# Designing a minibinder for a phage receiver domain

A tryptophan sits on a helix of the target, with another tryptophan one turn before it and a pair of methionines one turn after. The target is the cyclic-phosphate processing Receiver domain-containing protein from Stanwilliamsviridae, or possibly one domain of it, and the binder is a three-helix protein of 63 residues. All structures and binding effects described here are predicted by computation, not measured.

Target sequence: MRVWLDDLREAPDGWLWLTSSHAAINWLEWARMMNVHPQVWSFDHDLGGDDTSRIVVLWMCEHNFWPVECKVHSANPVGIEWLRGMIQRYAPEGTLK

Starting binder: QMTISELAEEILGRFAEALANKDEEEFKRVKEEAFEKLGPKLSDRQRRAFEAFIESLLEELEQ

Co-folded model of the target and the binder:
């Protein structure tokens, strides 16, 4: 399963498109209970209004539940740095692409 | 013999396709099939999490 988290840019063909941190966390709660690890998760940082992907990455840290691969496709340089830094530090080695 | 994880992954792929096509009727068909095939295999807690996930996806579709 490949997940595209972005409120504006459409997911590539065959990807699950999620547009909010709320939807992402609901997916992850269910996936963790079912032991279904995403193969790829690609994050935008800004998700509209005050919503961001930061709480999604914090959820992954808290539960130690990570996709096999994490990518960041944001245009926000501060957001990119924050997301990539957290994934690099806390996710298993090789997770961040 | 499909595991619960394999069945869940197949169902998620079908939800993703329905969302990509903005196909509300296919989404509802996948939802019904998921509860029929996967539902009996879920604990009450897993079922509630699944329902919350489905509601989040339905909100995405209606935008």
């Amino acid at each position: 399963m490949r997940v595209w988290l972005d409120d504006l840019r459409e997911a590539p063909d065959g990807w699950l498109w999620l547009t909010s941190s709320h939807a992402a966390i609901n997916w992850l709660e269910w996936a963790r209970m079912m032991n279904v690890h995403p193969q790829v998760w690609s994050f935008d940082h800004d998700l509209g209004g005050d919503d961001t992907s930061r709480i999604v990455v914090l959820w992954m840290c808290e539960h130690n539940f990570w996709p096999v691969e994490c990518k960041v496709h944001s245009a926000n340089p501060v957001g990119i740095e924050w997301l990539r830094g957290m994934i690099q530090r806390y996710a298993p080695e090789g997770t961040l692409k | 013999q499909m595991t619960i994880s394999e069945l869940a992954e197949e169902i998620l792929g079908r939800f993703a396709e329905a969302l990509a096509n903005k196909d509300e009727e296919e989404f509802k068909r996948v939802k019904e099939e998921a509860f029929e095939k996967l539902g009996p295999k879920l604990s009450d807690r897993q079922r509630r999490a699944f329902e919350a996930f489905i509601e989040s996806l339905l909100e995405e579709l209606e935008q």

Each trial mutates the current lead, meaning the best binder so far. Target residues are always marked as such, and all other residues belong to the binder.

## Trial 1: R45M

Q: The starting binder has no reliable pose on the target, so R45 in helix 3 has no contacts to assign. What happens to binding in the R45M variant?

A: It is predicted to stay put, and the starting binder remains the current lead. Replacing this positive charge with a flexible nonpolar side chain leaves the pose unsettled.

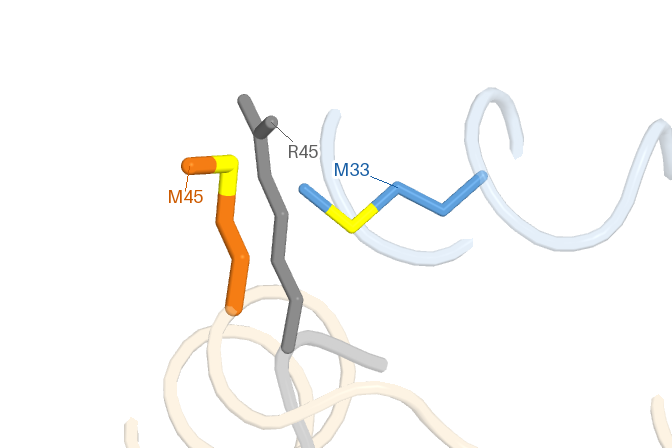
R45M is shown with target M33; in the close-ups, the old side chain is gray, the new one orange and target residues blue. The close-ups each come from a single predicted structure, whose polar contacts are dashed; a bond that most other predictions lack is treated as absent in the text.

## Trial 2: S5T and F53Q

Q: S5 lies in helix 1 and F53 in helix 3, neither with a dependable partner. Does binding rise after S5T and F53Q?

A: No, predicted binding falls, and both mutations are dropped. The variant also lacks a reliable pose, so contacts cannot explain the decline.

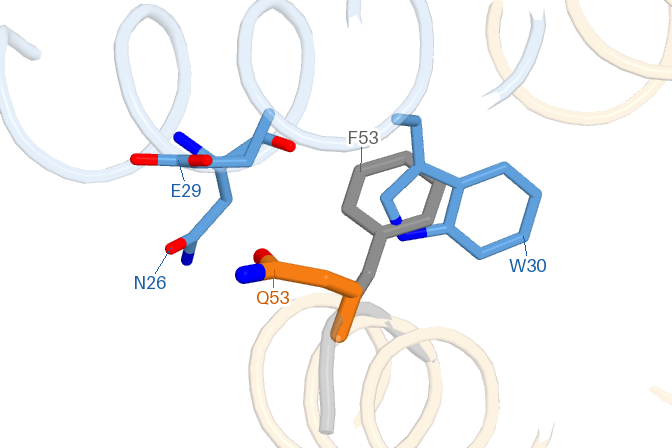
F53Q is shown with target N26, E29 and W30, with the old binder overlaid on the new pose.

## Trial 3: L12T and R45E

Q: L12 in helix 1, like R45, has no defined contacts. How would L12T and R45E change the interaction with the target?

A: They are predicted to strengthen it, and this variant becomes the current lead. A defined pose appears, with T12 against target M1, W27 and W30, and E45 against target M33. The smaller threonine may let helix 1 settle beside the tryptophans, and the charge reversal may also help, but their contributions cannot be separated.

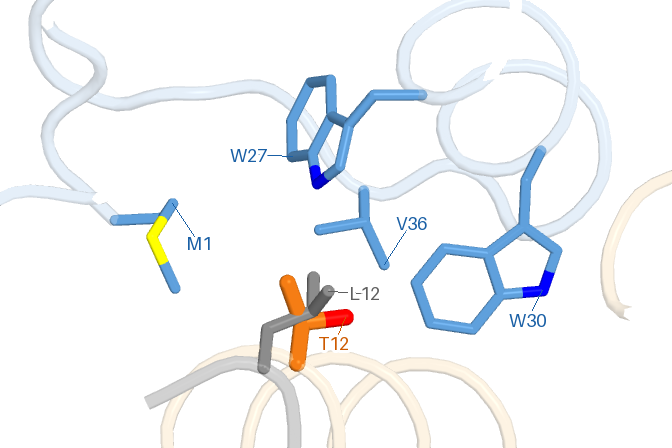
L12T is shown with target M1, W27, W30 and V36.

## Trial 4: L38G and Q46Y

Q: L38 in helix 2 grazes target W30 and M34. Q46 in helix 3 hydrogen-bonds to the backbone of target M33 and rests on target M34. Is binding diminished in the variant with L38G and Q46Y?

A: Yes, predicted binding is greatly diminished, and the current lead stands. The binder no longer has a reliable pose. Glycine removes a nonpolar side chain and may loosen helix 2, while tyrosine may be unable to reproduce glutamine's hydrogen bond.

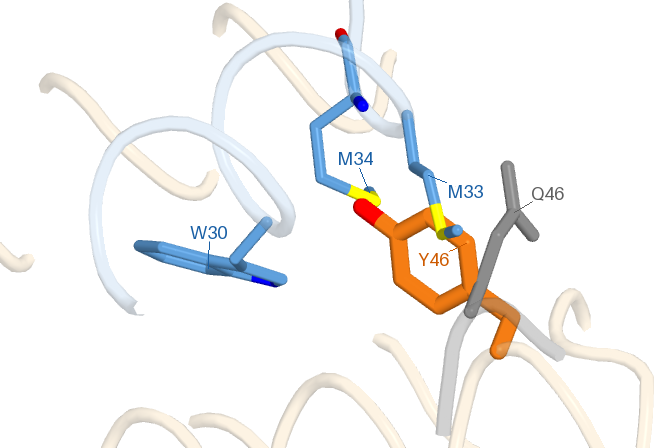
Q46Y is shown with target W30, M33 and M34, with the variant overlaid on the earlier design's pose.

## Trial 5: A52N and E60Q

Q: In helix 3, A52 brushes target N26, while E60 lies against target L18 and T19 and hydrogen-bonds to the latter's backbone. What happens to binding with A52N and E60Q?

A: It is predicted to go up sharply, and both mutations join the current lead. N52 hydrogen-bonds through its backbone to target N26. Q60 keeps the earlier contacts and adds hydrogen bonds to the target's W17 backbone and T19 side chain.

Glutamine's amide can donate as well as accept hydrogen bonds, whereas charged glutamate only accepts, which plausibly suits the exposed backbone here. Neither mutation is tested alone, so the gain belongs to the pair.

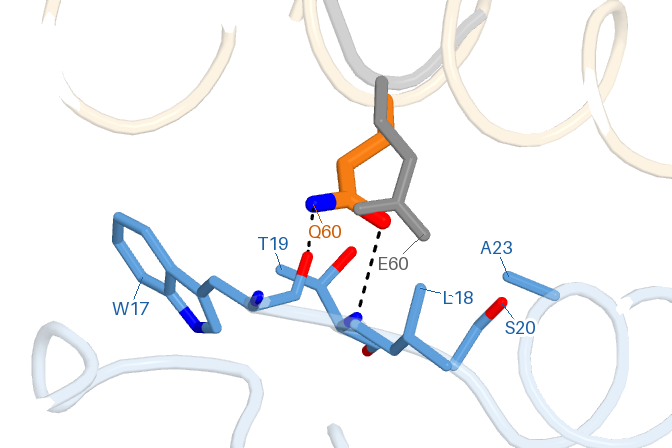
E60Q is shown with target W17, L18, T19, S20 and A23.

## Trial 6: E9D and L38Y

Q: E9 in helix 1 hydrogen-bonds to the backbone of target M1, and L38 lightly contacts target W30 and M34. Does binding rise after E9D and L38Y?

A: No, modelled binding falls, and neither is kept. D9 only skims target M1 and V36, and Y38 finds no lasting contact. S5 also loses its hydrogen bond to the backbone of target M34, and Q46 its packing against target M33. Aspartate may be too short to reach, and tyrosine may fit poorly in leucine's space.

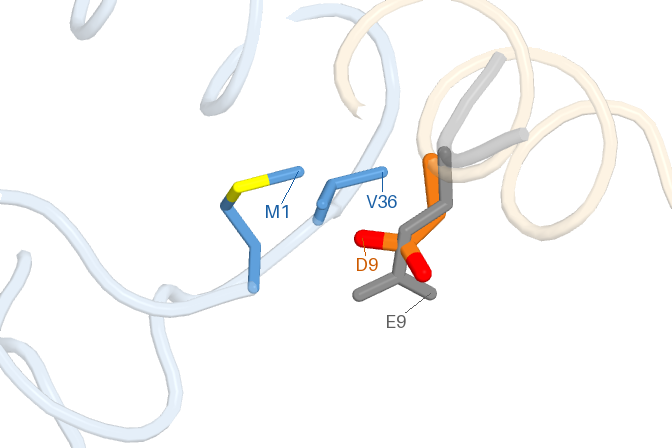
E9D is shown with target M1 and V36.

## Trial 7: K22E

Q: K22, in a loop, makes glancing contact with target E10. How would K22E change the interaction?

A: It is predicted to make little difference, so K22 stays. E22 has no persistent partner. Tolerance of a charge reversal suggests that this peripheral contact contributes little.

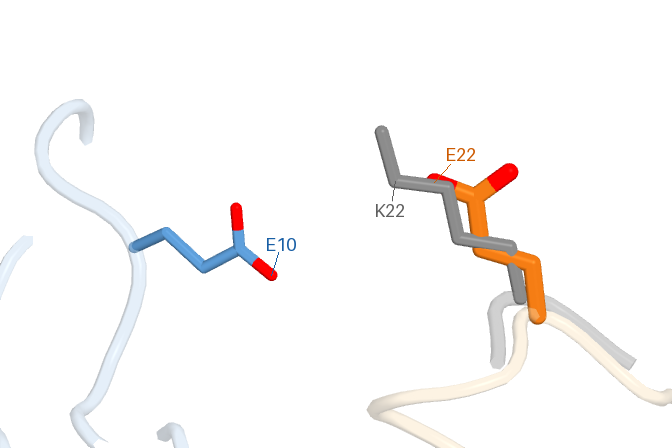
K22E is shown with target E10.

## Trial 8: A8F

Q: A8 in helix 1 nestles against target W30 and M34. Is binding diminished in the A8F variant?

A: Yes, predicted binding is diminished, and alanine stays. F8 reaches target W27, W30, A31, M34 and V36, but the hydrogen bond from S5 to the backbone of target M34 disappears. The ring probably nudges helix 1 out of position, so touching more of the target need not mean fitting it better.

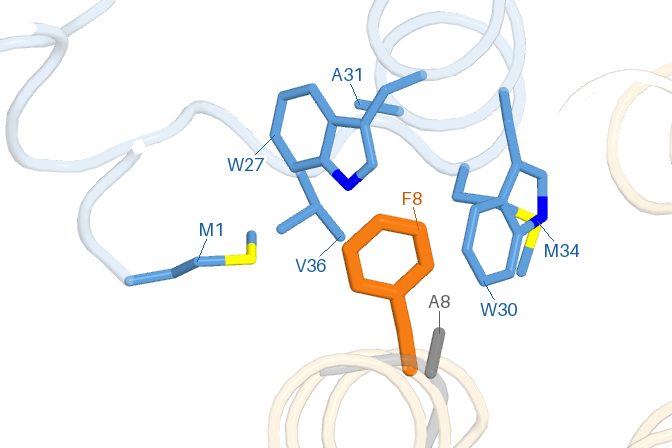
A8F is shown with target M1, W27, W30, A31, M34 and V36.

## Trial 9: A8S and A49M

Q: A8 sits on target W30 and M34, and A49 in helix 3 on target W30 and M33. What happens to binding with A8S and A49M?

A: It is predicted to go down steeply, and the pair is discarded. Both new residues keep target W30 but lose their methionine partners. Hydrogen bonds from S5, Q46 and N52 to target M34, M33 and N26, respectively, also vanish. Serine's hydroxyl may be unwelcome on this nonpolar patch, or methionine may shift helix 3.

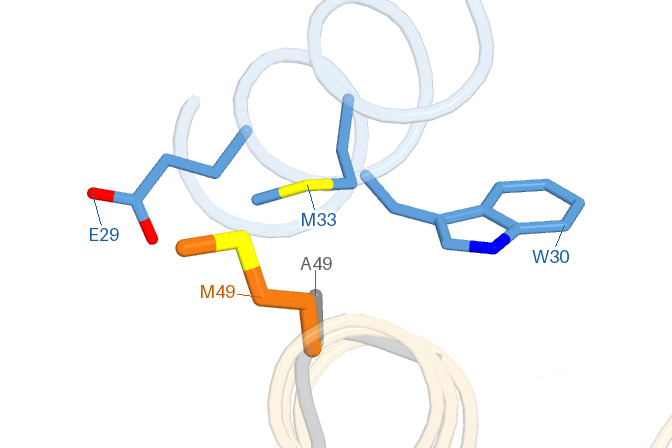
A49M is shown with target E29, W30 and M33.

## Trial 10: N52F and Q60L

Q: The N52 backbone hydrogen-bonds to target N26, while Q60 hydrogen-bonds to target W17 and T19 and rests on target L18 and T19. Does binding rise after N52F and Q60L?

A: No, computed binding falls a long way, and the current lead holds. F52 merely brushes target N26, and Q46 loses its packing against target M33. L60 still meets target L18 and T19, but its side chain cannot hydrogen-bond. The lost polar contacts are a likely cause, though the cost of each mutation is unknown.

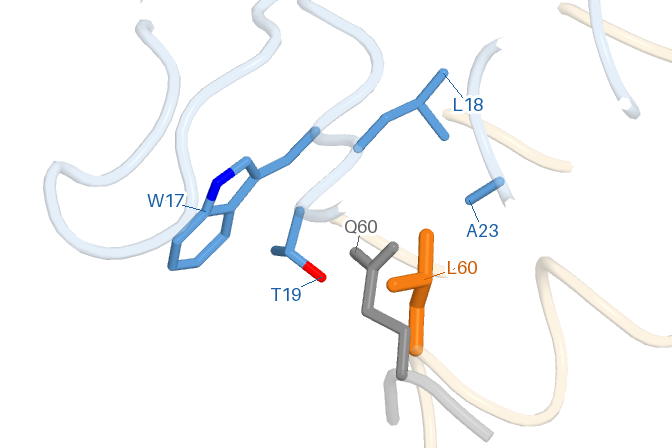
Q60L is shown with target W17, L18, T19 and A23.

## Trial 11: F53L and Q60R

Q: F53 lies against target W27 and W30, and Q60 engages target W17, L18 and T19. How would F53L and Q60R change the interaction?

A: They are expected to weaken it, and neither is carried forward. L53 still meets both tryptophans. R60 rests on target W17 and bonds to its backbone, but abandons target L18 and T19.

Elsewhere, L38 and L42 gain packing against target W30 as A8 loses it, and E9 loses its bond to target M1. This suggests that the binder shifts to accommodate the longer arginine, the smaller leucine or both.

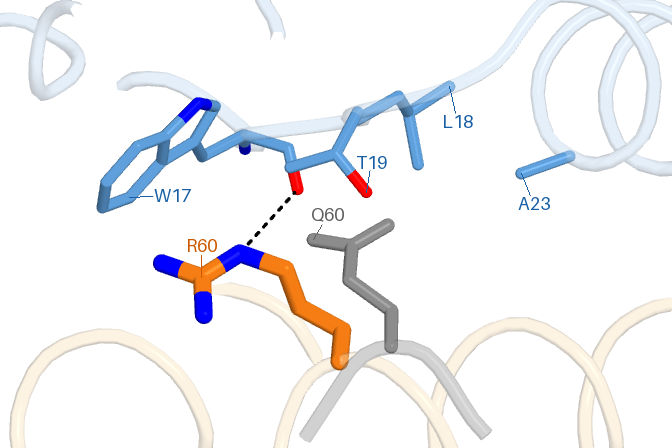
Q60R is shown with target W17, L18, T19 and A23.

## Trial 12: E9P and E45F

Q: E9 hydrogen-bonds to the backbone of target M1, and E45 leans on target M33. Is binding diminished with E9P and E45F?

A: Yes, predicted binding is much diminished, so both glutamates stay. F45 still meets target M33, but P9 hardly reaches target M1 and V36. S5 loses its bond to target M34, and Q46 its packing against target M33. Proline lacks glutamate's carboxylate and may distort helix 1, although F45 could share the blame.

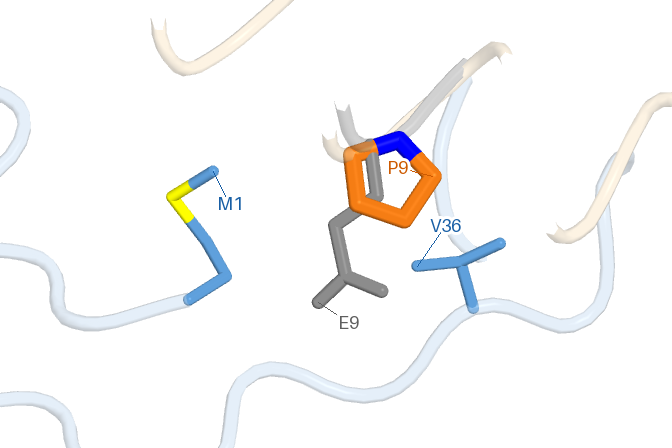
E9P is shown with target M1 and V36.

## Trial 13: L42M

Q: L42, in the loop before helix 3, rests against target M34. What happens to binding in the L42M variant?

A: It is predicted to go up, making this the current lead. M42 keeps the contact with target M34, and nearby L38 now sits firmly against target W30 and M34. Unbranched, flexible methionine may give its neighbor room to settle into this nonpolar cluster.

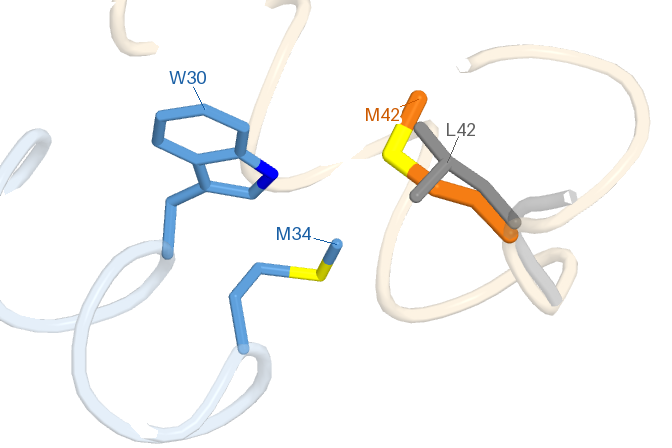
L42M is shown with target W30 and M34.

## Trial 14: L19A and L38K

Q: L19 in helix 1 skims target L16 and W17, and L38 presses against target W30 and M34. Does binding rise after L19A and L38K?

A: No, it is predicted to fall sharply, and both leucines are retained. Neither new residue holds a target contact. S5 and A8 lose their respective hydrogen bond and packing with target M34, and E9 its packing with target V36. Lysine's charge probably suits the nonpolar cluster poorly, and trimming L19 may add to the loss.

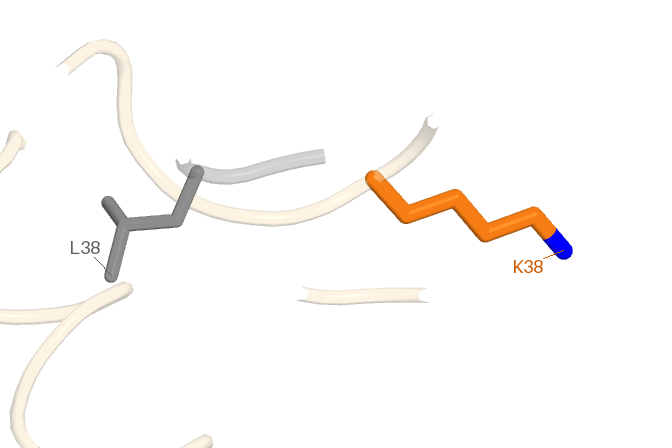
L38K is shown with the old binder overlaid on the new pose and no target residue near enough to draw.

## Trial 15: A49K

Q: A49 lies against target W30 and M33. How would A49K change the interaction?

A: It is predicted to leave it much the same, and the current lead is unchanged. K49 lies along target E29 and W30 and forms a salt bridge with that glutamate. Exposed salt bridges often gain little because water already solvates both charges, which may be the case here.

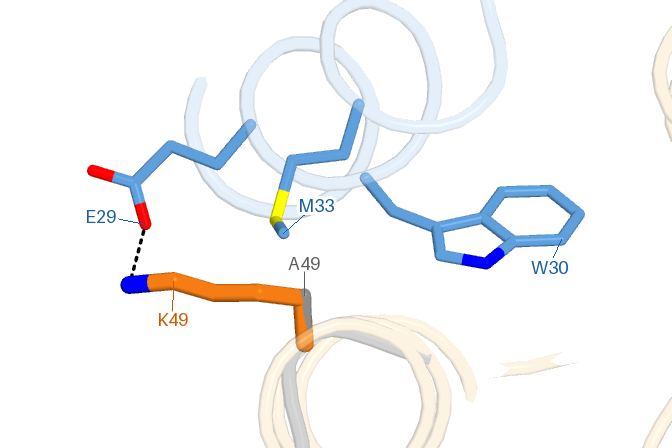
A49K is shown with target E29, W30 and M33.

## Trial 16: E17A and A49K

Q: E17 in helix 1 has no regular target partner, while A49 meets target W30 and M33. Is binding diminished with E17A and A49K?

A: No, predicted binding is undiminished but no better, so neither is adopted. A17 remains out of contact, and K49 forms the salt bridge while resting on target E29, W30 and M33. Lysine's hydrocarbon stem appears able to stand in for alanine.

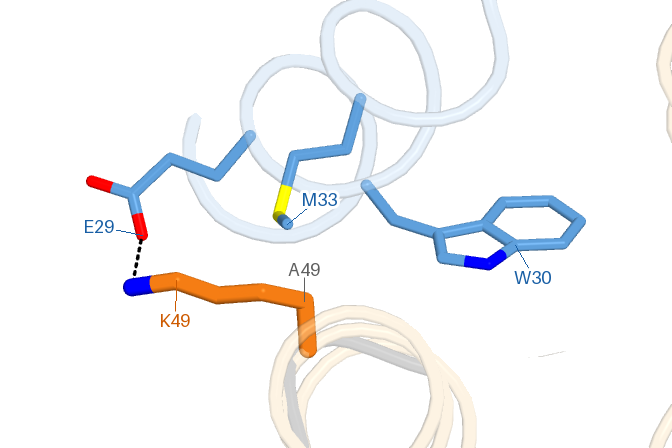
A49K is shown beside target E29, W30 and M33.

## Trial 17: A49K and E55D

Q: A49 contacts target W30 and M33, whereas E55, further along helix 3, makes no lasting contact. What happens to binding with A49K and E55D?

A: It is expected to stay put, and the current lead stands. K49 again pairs with target E29 and lies against target W30. Shortening the acid at position 55 probably matters little because D55 does not engage the target either.

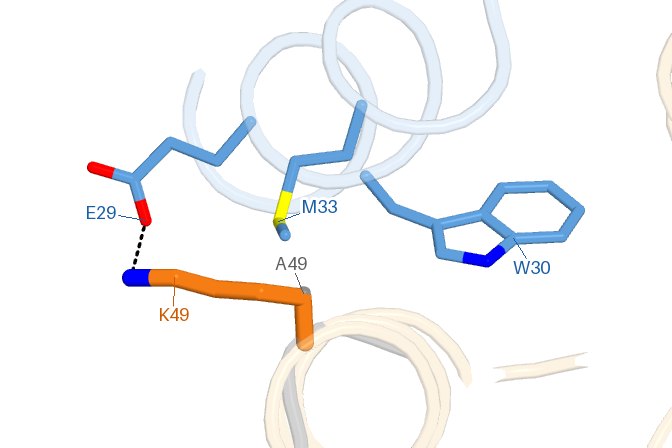
A49K is drawn with target E29, W30 and M33.

## Trial 18: I4A

Q: I4, early in helix 1, rests on target M34. Does binding rise after I4A?

A: No, modelled binding stays flat, and isoleucine is kept. A4 only grazes target M34 and L38 loses its packing there, but S5 gains a hydrogen bond to the backbone of target N35. The new bond may offset the lost packing.

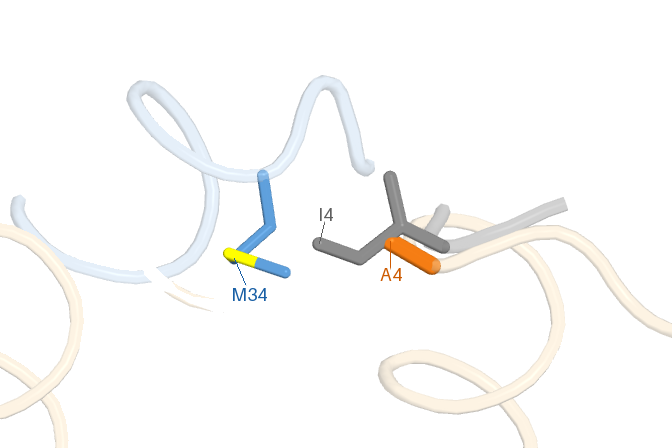
I4A is shown with target M34.

## Trial 19: A34S and A49K

Q: A34 in the binder's helix 2 has no stable target contact, and A49 sits on target W30 and M33. How would A34S and A49K change the interaction?

A: They are not predicted to change it appreciably, and neither is kept. S34 stays off the interface, while K49 contacts target E29, W30 and M33. Its salt bridge again seems to bring no net benefit.

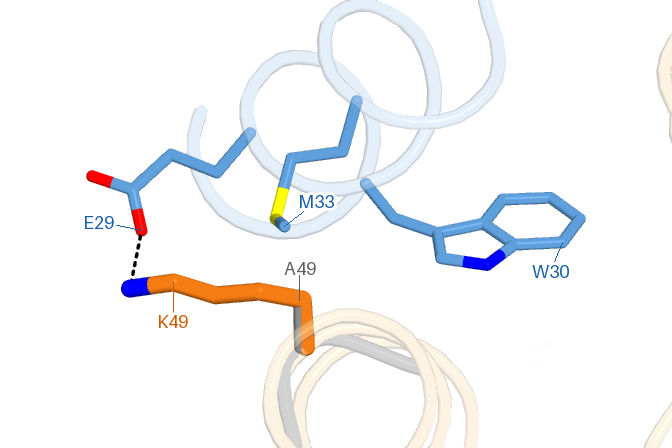
A49K is shown alongside target E29, W30 and M33.

## The resulting design

The best design overall comes from trial 13 and carries L12T, L42M, R45E, A52N and E60Q. It is predicted to bind far better than the starting binder, and its interface is modelled with confidence.

Final binder: QMTISELAEEITGRFAEALANKDEEEFKRVKEEAFEKLGPKMSDEQRRAFENFIESLLEQLEQ

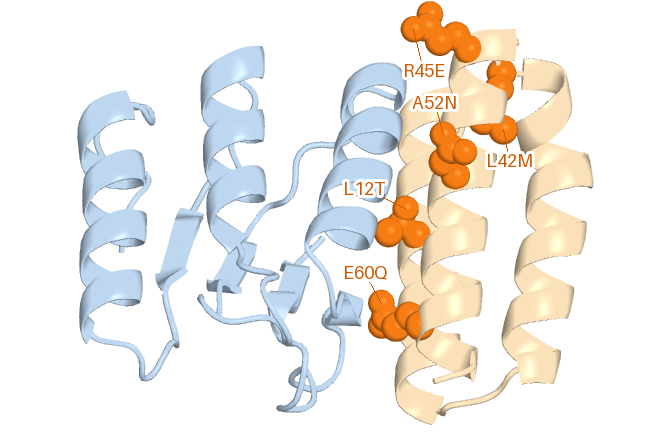
The whole final complex is shown with the target pale blue, the binder pale orange and the side chains that differ from the start as orange spheres.

## What this target wants from a binder

The predictions favor a close-fitting, largely nonpolar surface over target W27, W30, M33 and M34. A8, T12, L38, M42, A49, F50 and F53 supply it, with E45 also resting on target M33. Single mutations give the clearest advice: small alanine over phenylalanine at position 8, and flexible methionine over leucine at 42. Leucine appears preferred at 38, although its replacements are all tested in pairs.

Around that patch, the predictions favor polar side chains that reach the target's backbone: S5 to target M34, E9 to target M1, Q46 to target M33, and Q60 to target W17 and T19. S56 and the N52 backbone hydrogen-bond to target N26. The loss of S5's bond repeatedly accompanies weaker predicted binding.

The models discourage a bulky ring at position 8. On the less certain evidence of paired mutations, they also discourage serine at 8, aspartate or proline at 9, glycine, tyrosine or lysine at 38, and replacing Q46, F53 or Q60. Position 4 tolerates alanine, and position 49 lysine. Salt bridges seem to offer little: K49 pairs with target E29 without predicted gain, and although K22 pairs with target E10 in the final model, reversing its charge in an earlier lead has little computed effect.